# Nanobody edits at the interface with excinuclease ABC subunit C

The target was excinuclease ABC subunit C from Alphaproteobacteria, possibly a single domain of it.

Target sequence: MPAKAGIALGISYPLVMGGWTYILTNKPRGVLYIGVTSNIAARIAQHRSGTGSAFCRRYGLNRLVLVESHAEILSAIAREKALKAWKRDWKIRLIERNNPDWTDLFERLL

Starting nanobody (the binder), numbered sequentially: QVQLQESGGGLVQAGGSLRLSCAASGTPIRLYKAGWYRQAPGKERELVASIAILGRTNYADSVKGRFTISRDNAKNTVYLQMNSLKPEDTAVYYCAVDPWVLISPESDKDYWGQGTQVTVSS

Here is the predicted structure of the unmutated complex.
């Protein structure tokens, strides 16, 4: 049980977990995997160790190239669904707007 | 919309201590890398300390061993404990968060506080 969250947060927002929408790839402009999680570091570690997704393991999708923070997990889920429906070129443009070199962002999370 | 409010600044004698607070509203602070920056008159703004999503901290060389950044997710607040203060620590201190977890130094740090003055007298 969270220590003092129950008094203030229990009144308004006891379970606002927040979440992240993220994109993995194997190389710049490579195969894209879009995911959502309430714990980004744990989820990326699973992907990097090969226990996250059969799709990611099959295509070697270990490079984290986009991470978006969302105050509520439902917002992160809605964003994931929206991005999955986007055209590939739109996803690439989104990634490159803020990560033009397709750098692995994992170290920025630690 | 995200707002950051700094507090805890003031006038202190050299060797003293201050604790700065950065209260966030509109978003859980735990979702972001957060940092404290400072700007002294006539100098460029510099990073003082940062705390990543998983808690890794980083400090400017000039403050290592004297300053500690921390985060209390239940209070939605980031702190900077400043000990052994020196006159050269005199500056306006700013809190900031990075909503996109990007590597670009020009990337959007849209969420800045207004700053709090710290003055260390000799």
């Amino acid at each position: 049980m969270p220590a003092k969250a129950g008094i203030a947060l229990g009144i308004s927002y006891p379970l606002v977990m927040g979440g992240w929408t993220y994109i993995l790839t194997n190389k710049p402009r490579g195969v894209l995997y879009i995911g959502v999680t309430s714990n980004i570091a744990a989820r990326i570690a699973q992907h990097r160790s090969g226990t996250g997704s059969a799709f990611c393991r099959r295509y070697g999708l270990n490079r984290l190239v986009l991470v978006e923070s969302h105050a509520e997990i439902l917002s992160a889920i809605a964003r994931e669904k929206a991005l999955k429906a986007w055209k590939r070129d739109w996803k690439i443009r989104l990634i490159e707007r803020n990560n033009p070199d397709w750098t692995d962002l994992f170290e920025r999370l630690l | 919309q995200v707002q950051l409010q700094e507090s805890g600044g003031g006038l202190v004698q050299a060797g003293g201590s201050l604790r700065l607070s950065c209260a966030a509203s509109g978003t859980p602070i735990r979702l972001y890398k957060a940092g404290w920056y400072r700007q002294a008159p006539g100098k460029e703004r510099e990073l003082v300390a940062s705390i990543a999503i998983l808690g890794r901290t980083n400090y400017a060389d000039s403050v290592k061993g004297r300053f500690t950044i921390s985060r209390d997710n239940a209070k939605n607040t980031v702190y900077l404990q400043m000990n052994s203060l020196k006159p050269e620590d005199t500056a306006v201190y700013y809190c900031a968060v990075d909503p996109w977890v990007l590597i670009s130094p020009e990337s959007d740090k849209d969420y800045w506080g207004q700053g709090t003055q710290v003055t260390v007298s000799s």

All structures, and all verdicts on whether an edit helped binding, were computed rather than measured.

## The CDR2 and CDR3 loops

Round 1 applied I53V+L54A+V101G to the starting design. In CDR2, I53 had rested on target W20, and L54 on target A41, L109 and L110. In CDR3, V101 had touched target V67, R108 and L109. The calculation favored the variant, which became the reference, the design on which further edits were built. V53 stayed on W20, A54 kept L110 and a backbone hydrogen bond with L109, and G101 only grazed R108. Binder R30 gained a hydrogen bond to the target G18 backbone. Smaller side chains may have let the loops settle more easily, though no single edit could be credited.

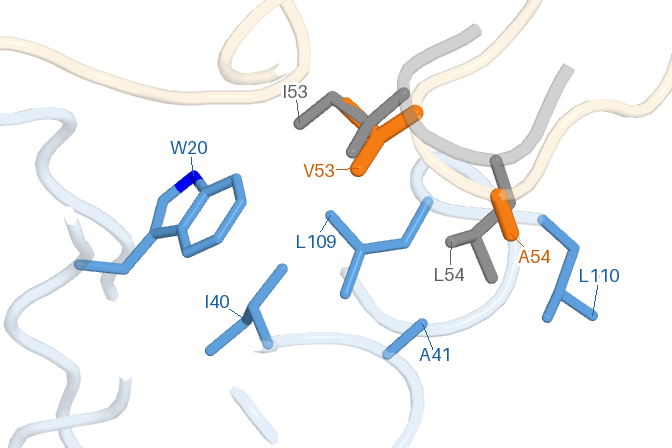
L54A and I53V near target W20, A41, L109 and L110, with old side chains in gray, new ones in orange and target residues in blue. Dashes in these pictures mark polar contacts in a single prediction; the text follows the consensus of the predictions, so the two can differ.

Round 2 tested L31I+R56L. L31 in CDR1 had lain against target G18 and W20, its backbone hydrogen-bonded to S69, while R56 in CDR2 had held target L110 through both packing and a backbone bond. The variant ranked far lower, and no reliable binding mode emerged. Isoleucine branches nearer the backbone than leucine and may have fitted poorly beside W20, but removing the charge at 56 could also have mattered.

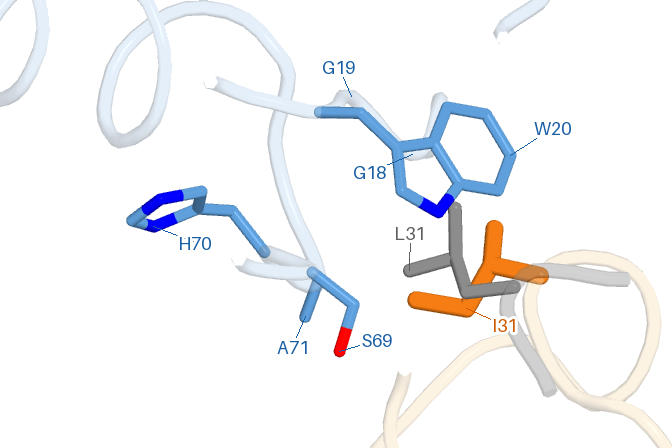
L31I beside target G18, W20 and S69.

Round 3 introduced W100V+I103V in CDR3, where the W100 backbone had bonded to target R108 and I103 had touched target N98. The modelled interface improved, and this design became the reference. V100 lay against target L109, and V103 reached both N98 and R108, although the bond from binder R30 to G18 was lost. Compact hydrophobic side chains seemed to suit this patch of leucine and the aliphatic stem of arginine.

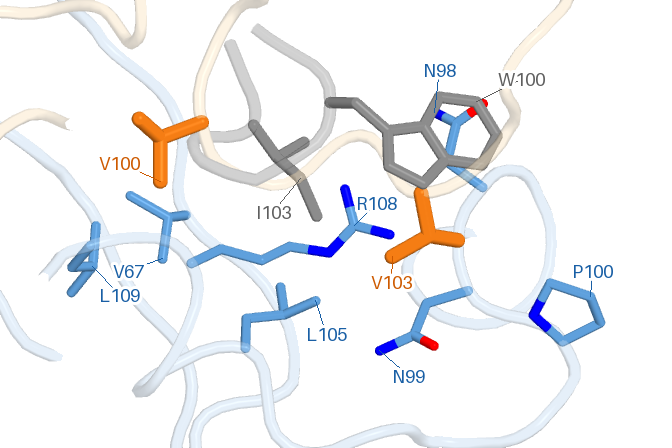
W100V and I103V near target N98, R108 and L109, with the old binder superimposed on the new pose.

Round 4 combined G55W+R56I+V100Y. G55 had skimmed target L110, R56 had held L110 and formed a salt bridge with target E107, and V100 had rested on L109. The prediction put the variant far behind, with no dependable placement on the target. Possible causes included the loss of glycine's flexibility at 55, of the charge at 56, or of valine's fit against L109.

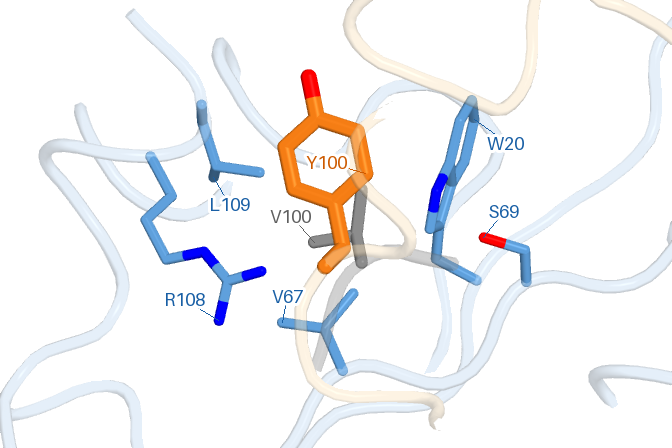
V100Y among target W20, V67, R108 and L109.

Round 5 paired R56K+V103I. R56 had engaged target E107 and L110, and V103 had touched target N98 and R108. The result was inferior by the score. K56 kept the L110 contacts but not the salt bridge, I103 found no stable partner, and binder V53 lost a backbone bond with target L109. These losses plausibly explained the decline, without showing which edit was responsible.

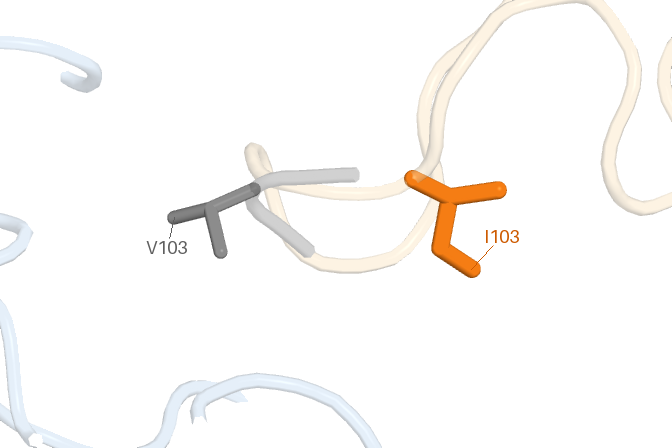
V103I, with the old binder superimposed on the new pose and no target residue near enough to be drawn.

Round 6 made V53M+V103R. V53 had sat on target W20 with its backbone bonded to L109, and V103 had lain against target N98 and R108. The calculation strongly disfavored the pair and could not settle on a complex. Both new side chains were long and flexible, and an arginine at 103 might have been repelled by target R108.

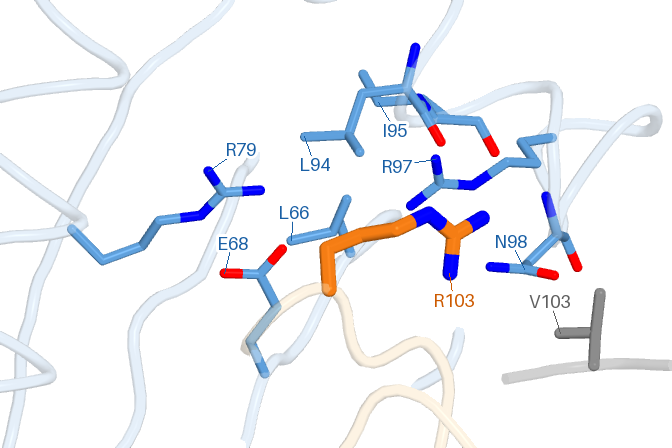
V103R near target E68, R97 and N98, with the variant superimposed on the earlier design's pose.

## Position 54 and the target's terminal leucines

Round 7 examined A54V+G55K. A54 had touched target L110 and shared a backbone bond with L109, whereas G55 had only brushed L110. The design ranked lower. V54 added packing against L109 and K55 made a backbone bond with L110, but binder V53 came off target W20. The local gains may have come at the cost of the loop's overall fit.

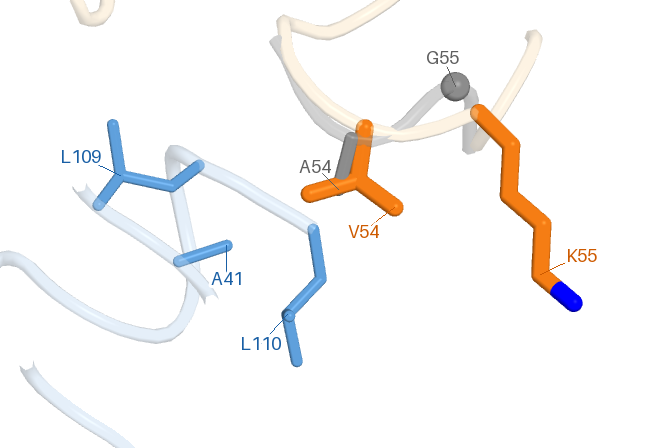
A54V and G55K next to target A41, L109 and L110.

Round 8 tried A54F+L102S, replacing the alanine beside target L109 and L110 and the CDR3 leucine that had rested on target N98. The variant came out far behind in the prediction, and its position on the target was uncertain. The rigid phenyl ring may have crowded the end of the target chain, while serine offered little surface for packing.

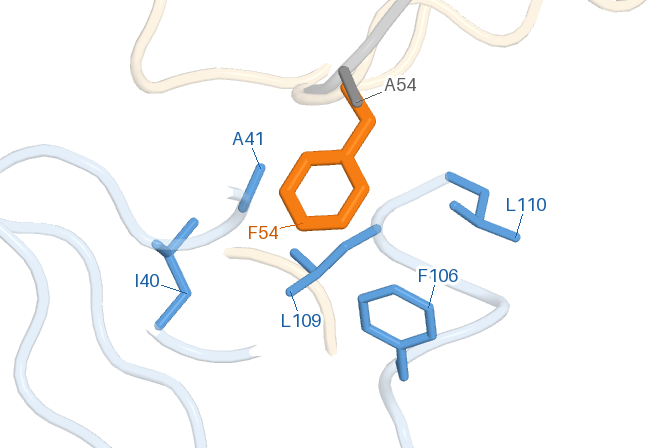
A54F among target I40, A41, L109 and L110.

In round 9, A54I+D98W changed the same alanine, at target L109 and L110, along with a CDR3 aspartate that had lightly touched target R108. The modelled interface deteriorated sharply. I54 nonetheless kept the backbone bond and reached A41, L109 and L110, while W98 made no lasting contact. The contacts did not explain so large a drop, although losing a negative charge near R108 may have contributed.

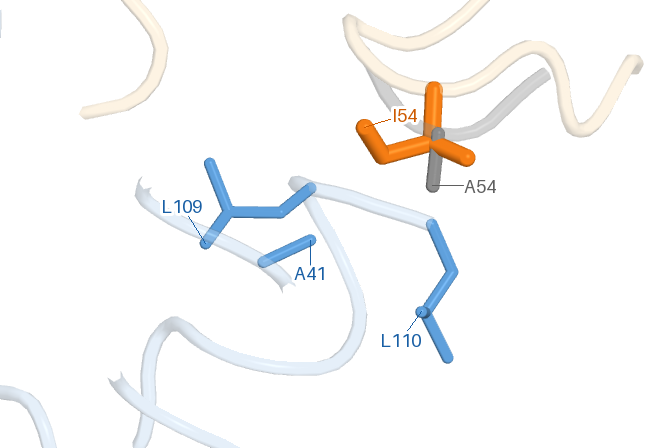
A54I with target A41, L109 and L110.

## CDR1 and its neighboring loops

Round 10 tested G26E+D98N. Both old residues had made only glancing contacts, G26 in CDR1 with target A71 and D98 with target R108. The calculation disfavored the change. E26 remained marginal and N98 of the binder had no steady partner, while binder L31 gained target G19 and binder Y32 left target S69. Asparagine preserved the size of aspartate but not its charge, again hinting at an attraction to R108, though G26E could have shared the blame.

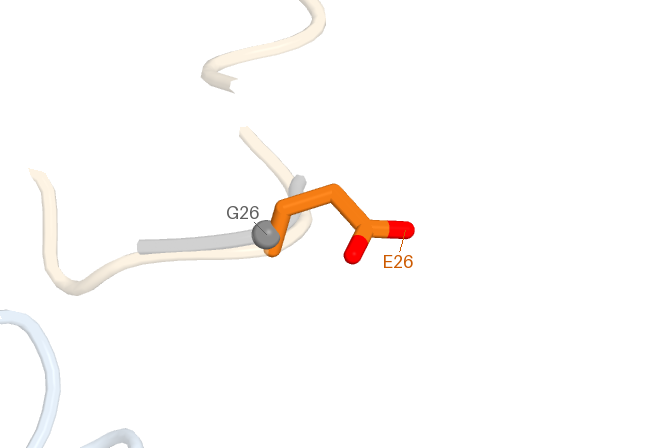
G26E, with no target residue close enough to appear.

Round 11 applied L31T+A52N. L31 had packed against target G18 and W20, with backbone bonds to W20 and S69, and A52 in CDR2 had been at the fringe of target R108, L109 and L110. The variant was far inferior by the score and lacked a trustworthy pose. Both edits put polar groups beside largely nonpolar surface, where they may have shed water without finding hydrogen-bond partners.

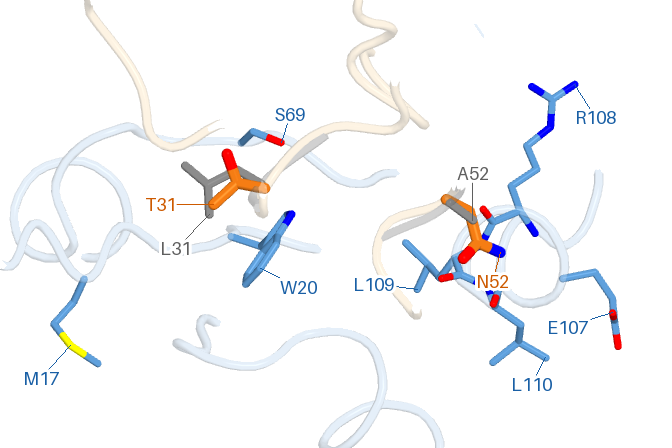
L31T and A52N near target W20, S69, L109 and L110, with the variant overlaid on the earlier design's pose.

Round 12 brought together T27I+R30M+V100I. T27 had grazed target A71, R30 had lain on target W20 and bonded to the S38 backbone, and V100 had touched target L109. This combination ranked much lower, with no convincing complex. Methionine could not reproduce arginine's hydrogen bonds to the target backbone, a plausible cause that could not be separated from the two new isoleucines.

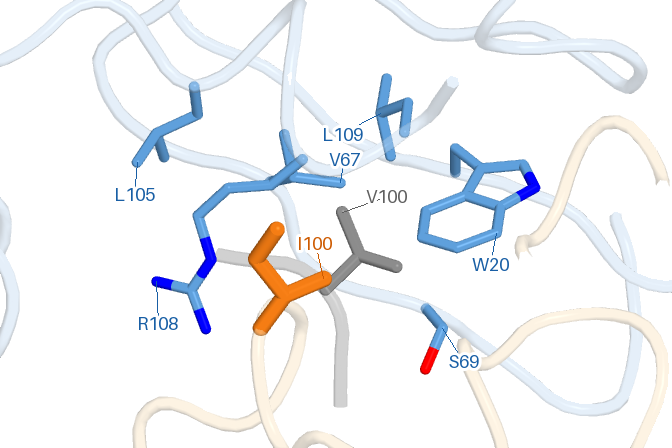
V100I near target V67, L105, R108 and L109.

Round 13 made Y32T+A52D. Y32 had leaned on target S69, and A52 had sat just within reach of target R108, L109 and L110. The prediction placed the pair far behind and left its docking unresolved. Threonine may have been too short to replace the ring, and aspartate put a charge next to two leucines.

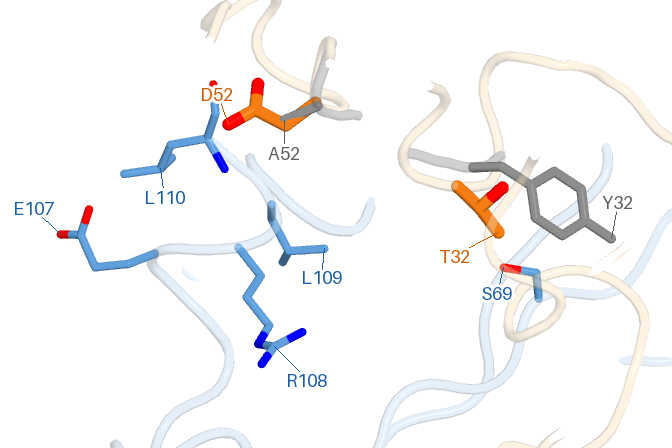
A52D and Y32T near target S69, R108, L109 and L110, with the variant overlaid on the earlier design's pose.

## The target strand around V67 and S69, and adjoining sites

Round 14 tested G55F+L102F, at the glycine that had brushed target L110 and the leucine that had touched target N98. The modelled interface deteriorated greatly. F102 kept N98 and gained a backbone bond with target V67, but F55 had no consistent contact. Binder L31 lost its bond to target S69, Y32 its packing there, and R56 its bond to L110. The added bulk thus seemed to disturb contacts in both CDR1 and CDR2.

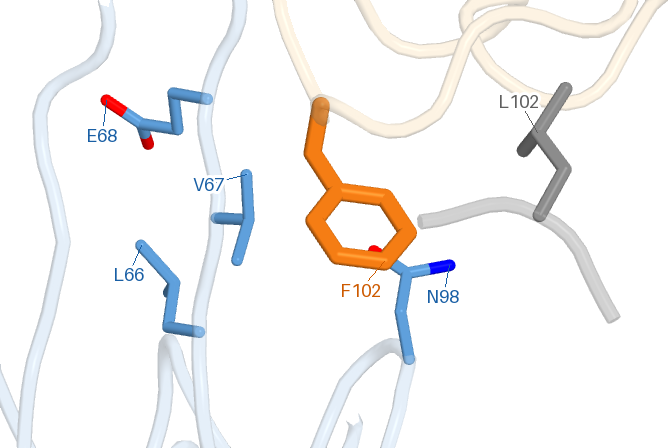
L102F near target V67, E68 and N98, with the old binder superimposed on the new pose.

Round 15 introduced R30L+G101D+V103Y. R30 had contacted target W20 and the S38 backbone, G101 had formed a backbone bond with target V67, and V103 had touched target N98 and R108. The calculation heavily disfavored the variant, which had no well-defined pose. Leucine removed a side-chain hydrogen-bond donor, aspartate brought negative charge near target E68, and tyrosine added bulk, any of which might have hurt.

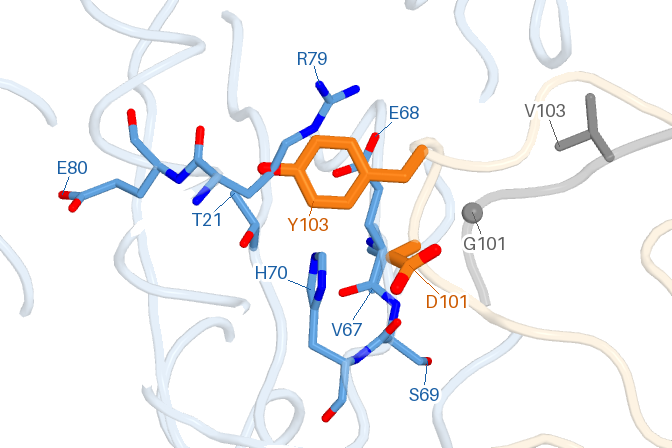
V103Y and G101D near target V67, E68 and S69, with the variant overlaid on the earlier design's pose.

Round 16 paired L31F+D98P. L31 had occupied the site at target G18, W20 and S69, and D98 had been in faint contact with target R108. The design ranked far lower and could not be placed with confidence. Phenylalanine may have been the wrong shape for the leucine's site, while proline both removed a charge and constrained the CDR3 backbone.

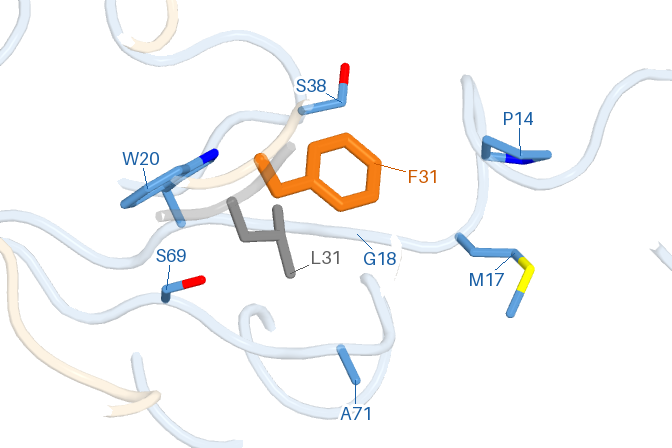
L31F beside target G18, W20 and S69.

## CDR2 and CDR1 around target A41 and W20

Round 17 applied A54N+R56K. A54 had engaged target L109 and L110, and R56 had combined the target E107 salt bridge with its hold on L110. The variant came out ahead in the prediction and became the reference. The binder shifted on the target, leaving N54 against A41 and K56 without a regular partner. Binder K33 now touched target L109 and bonded to the L110 backbone, and binder L31 added packing on S69, while L102 left target N98. The gain probably arose from this rearrangement. R56K had also been part of the lower-ranked pair in round 5, so it was not a dependable benefit in itself.

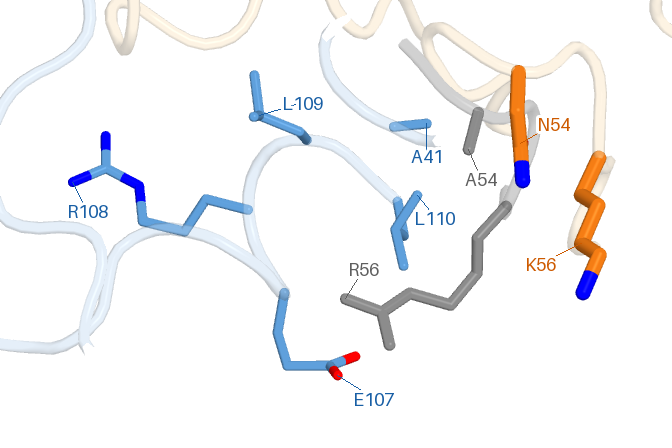
A54N and R56K near target A41, E107, L109 and L110.

Round 18 examined L31F+D98G. In the shifted pose, L31 had packed against target G18, W20 and S69, and D98 had formed a salt bridge with target R108. The result was much inferior by the score, with no credible binding arrangement. Glycine could not make that salt bridge, and phenylalanine may again have fitted badly, although positions 31 and 98 were never changed singly.

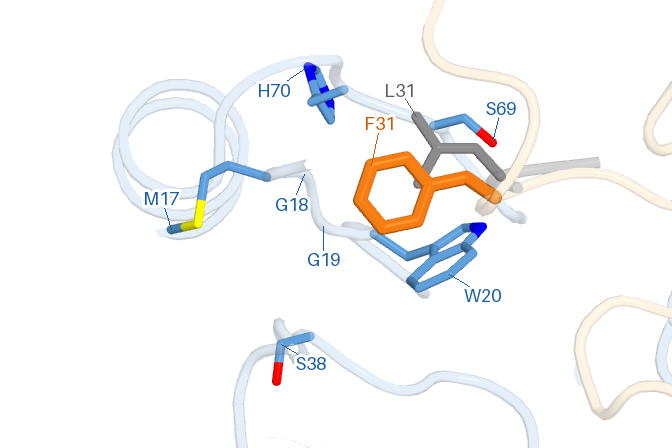
L31F near target G18, W20 and S69, with the variant overlaid on the earlier design's pose.

Round 19 tested R30Y+N54K. R30 had lain on target W20 and bonded to the G18 backbone, and N54 had touched target A41. The prediction put the variant far behind, again without a reliable complex. Tyrosine probably could not mimic arginine's flexible reach to the backbone, and the long, charged lysine may have been ill suited to the surface at A41.

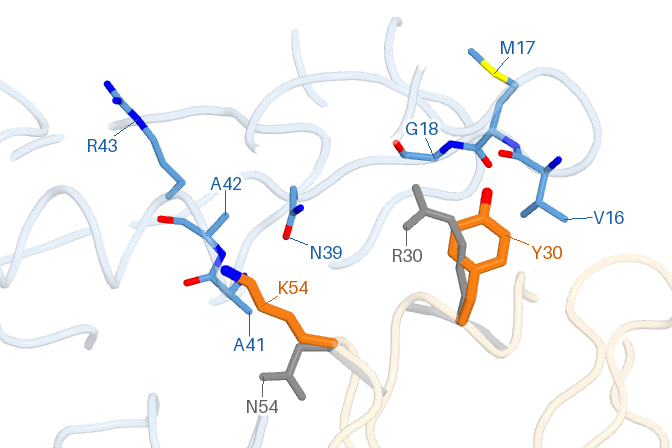
R30Y and N54K near target V16, G18 and A41, with the variant overlaid on the earlier design's pose.

## The complex as a whole

The best design was that of round 17, which differed from the start by I53V+L54N+R56K+W100V+V101G+I103V. It ranked far higher than the starting nanobody, and its predicted interface was of moderate confidence.

Final sequence: QVQLQESGGGLVQAGGSLRLSCAASGTPIRLYKAGWYRQAPGKERELVASIAVNGKTNYADSVKGRFTISRDNAKNTVYLQMNSLKPEDTAVYYCAVDPVGLVSPESDKDYWGQGTQVTVSS

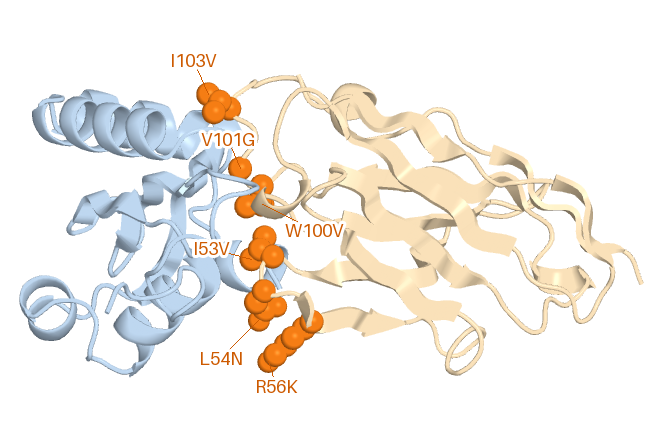
The whole final complex, with the target in pale blue, the binder in pale orange and side chains that differ from the start as orange spheres.

## What the predictions favored against this target

Because edits always came in groups, these preferences were inferences. In CDR1, the predictions favored keeping R30 and L31 against target G18 and W20, arginine for its hydrogen bond to the target backbone and leucine for its nonpolar fit and backbone bonds to W20 and S69. Every variant replacing either ranked far lower. Binder Y32 on target S69 and P28 on target A71 extended this patch.

Target L109 and L110 formed a second anchor, met by binder K33, the small nonpolar A52, and V53 with its backbone bond to L109. Alanine or asparagine at 54 and glycine at 55 were favored. Position 56 was arginine or lysine in every favored design, but its salt bridge to target E107 proved dispensable once the pose shifted.

In CDR3, the predictions favored an acidic D98 opposite target R108 and compact residues beyond it: V100 against target V67, R108 and L109, G101 bonded to the S69 backbone, and V103 against E68. They argued against polar residues at 52, aromatic rings at 54 or 55, long or bulky side chains at 103, and loss of the charge at 30 or 98. Overall, a close fit with backbone hydrogen bonds ranked higher than added hydrophobic bulk.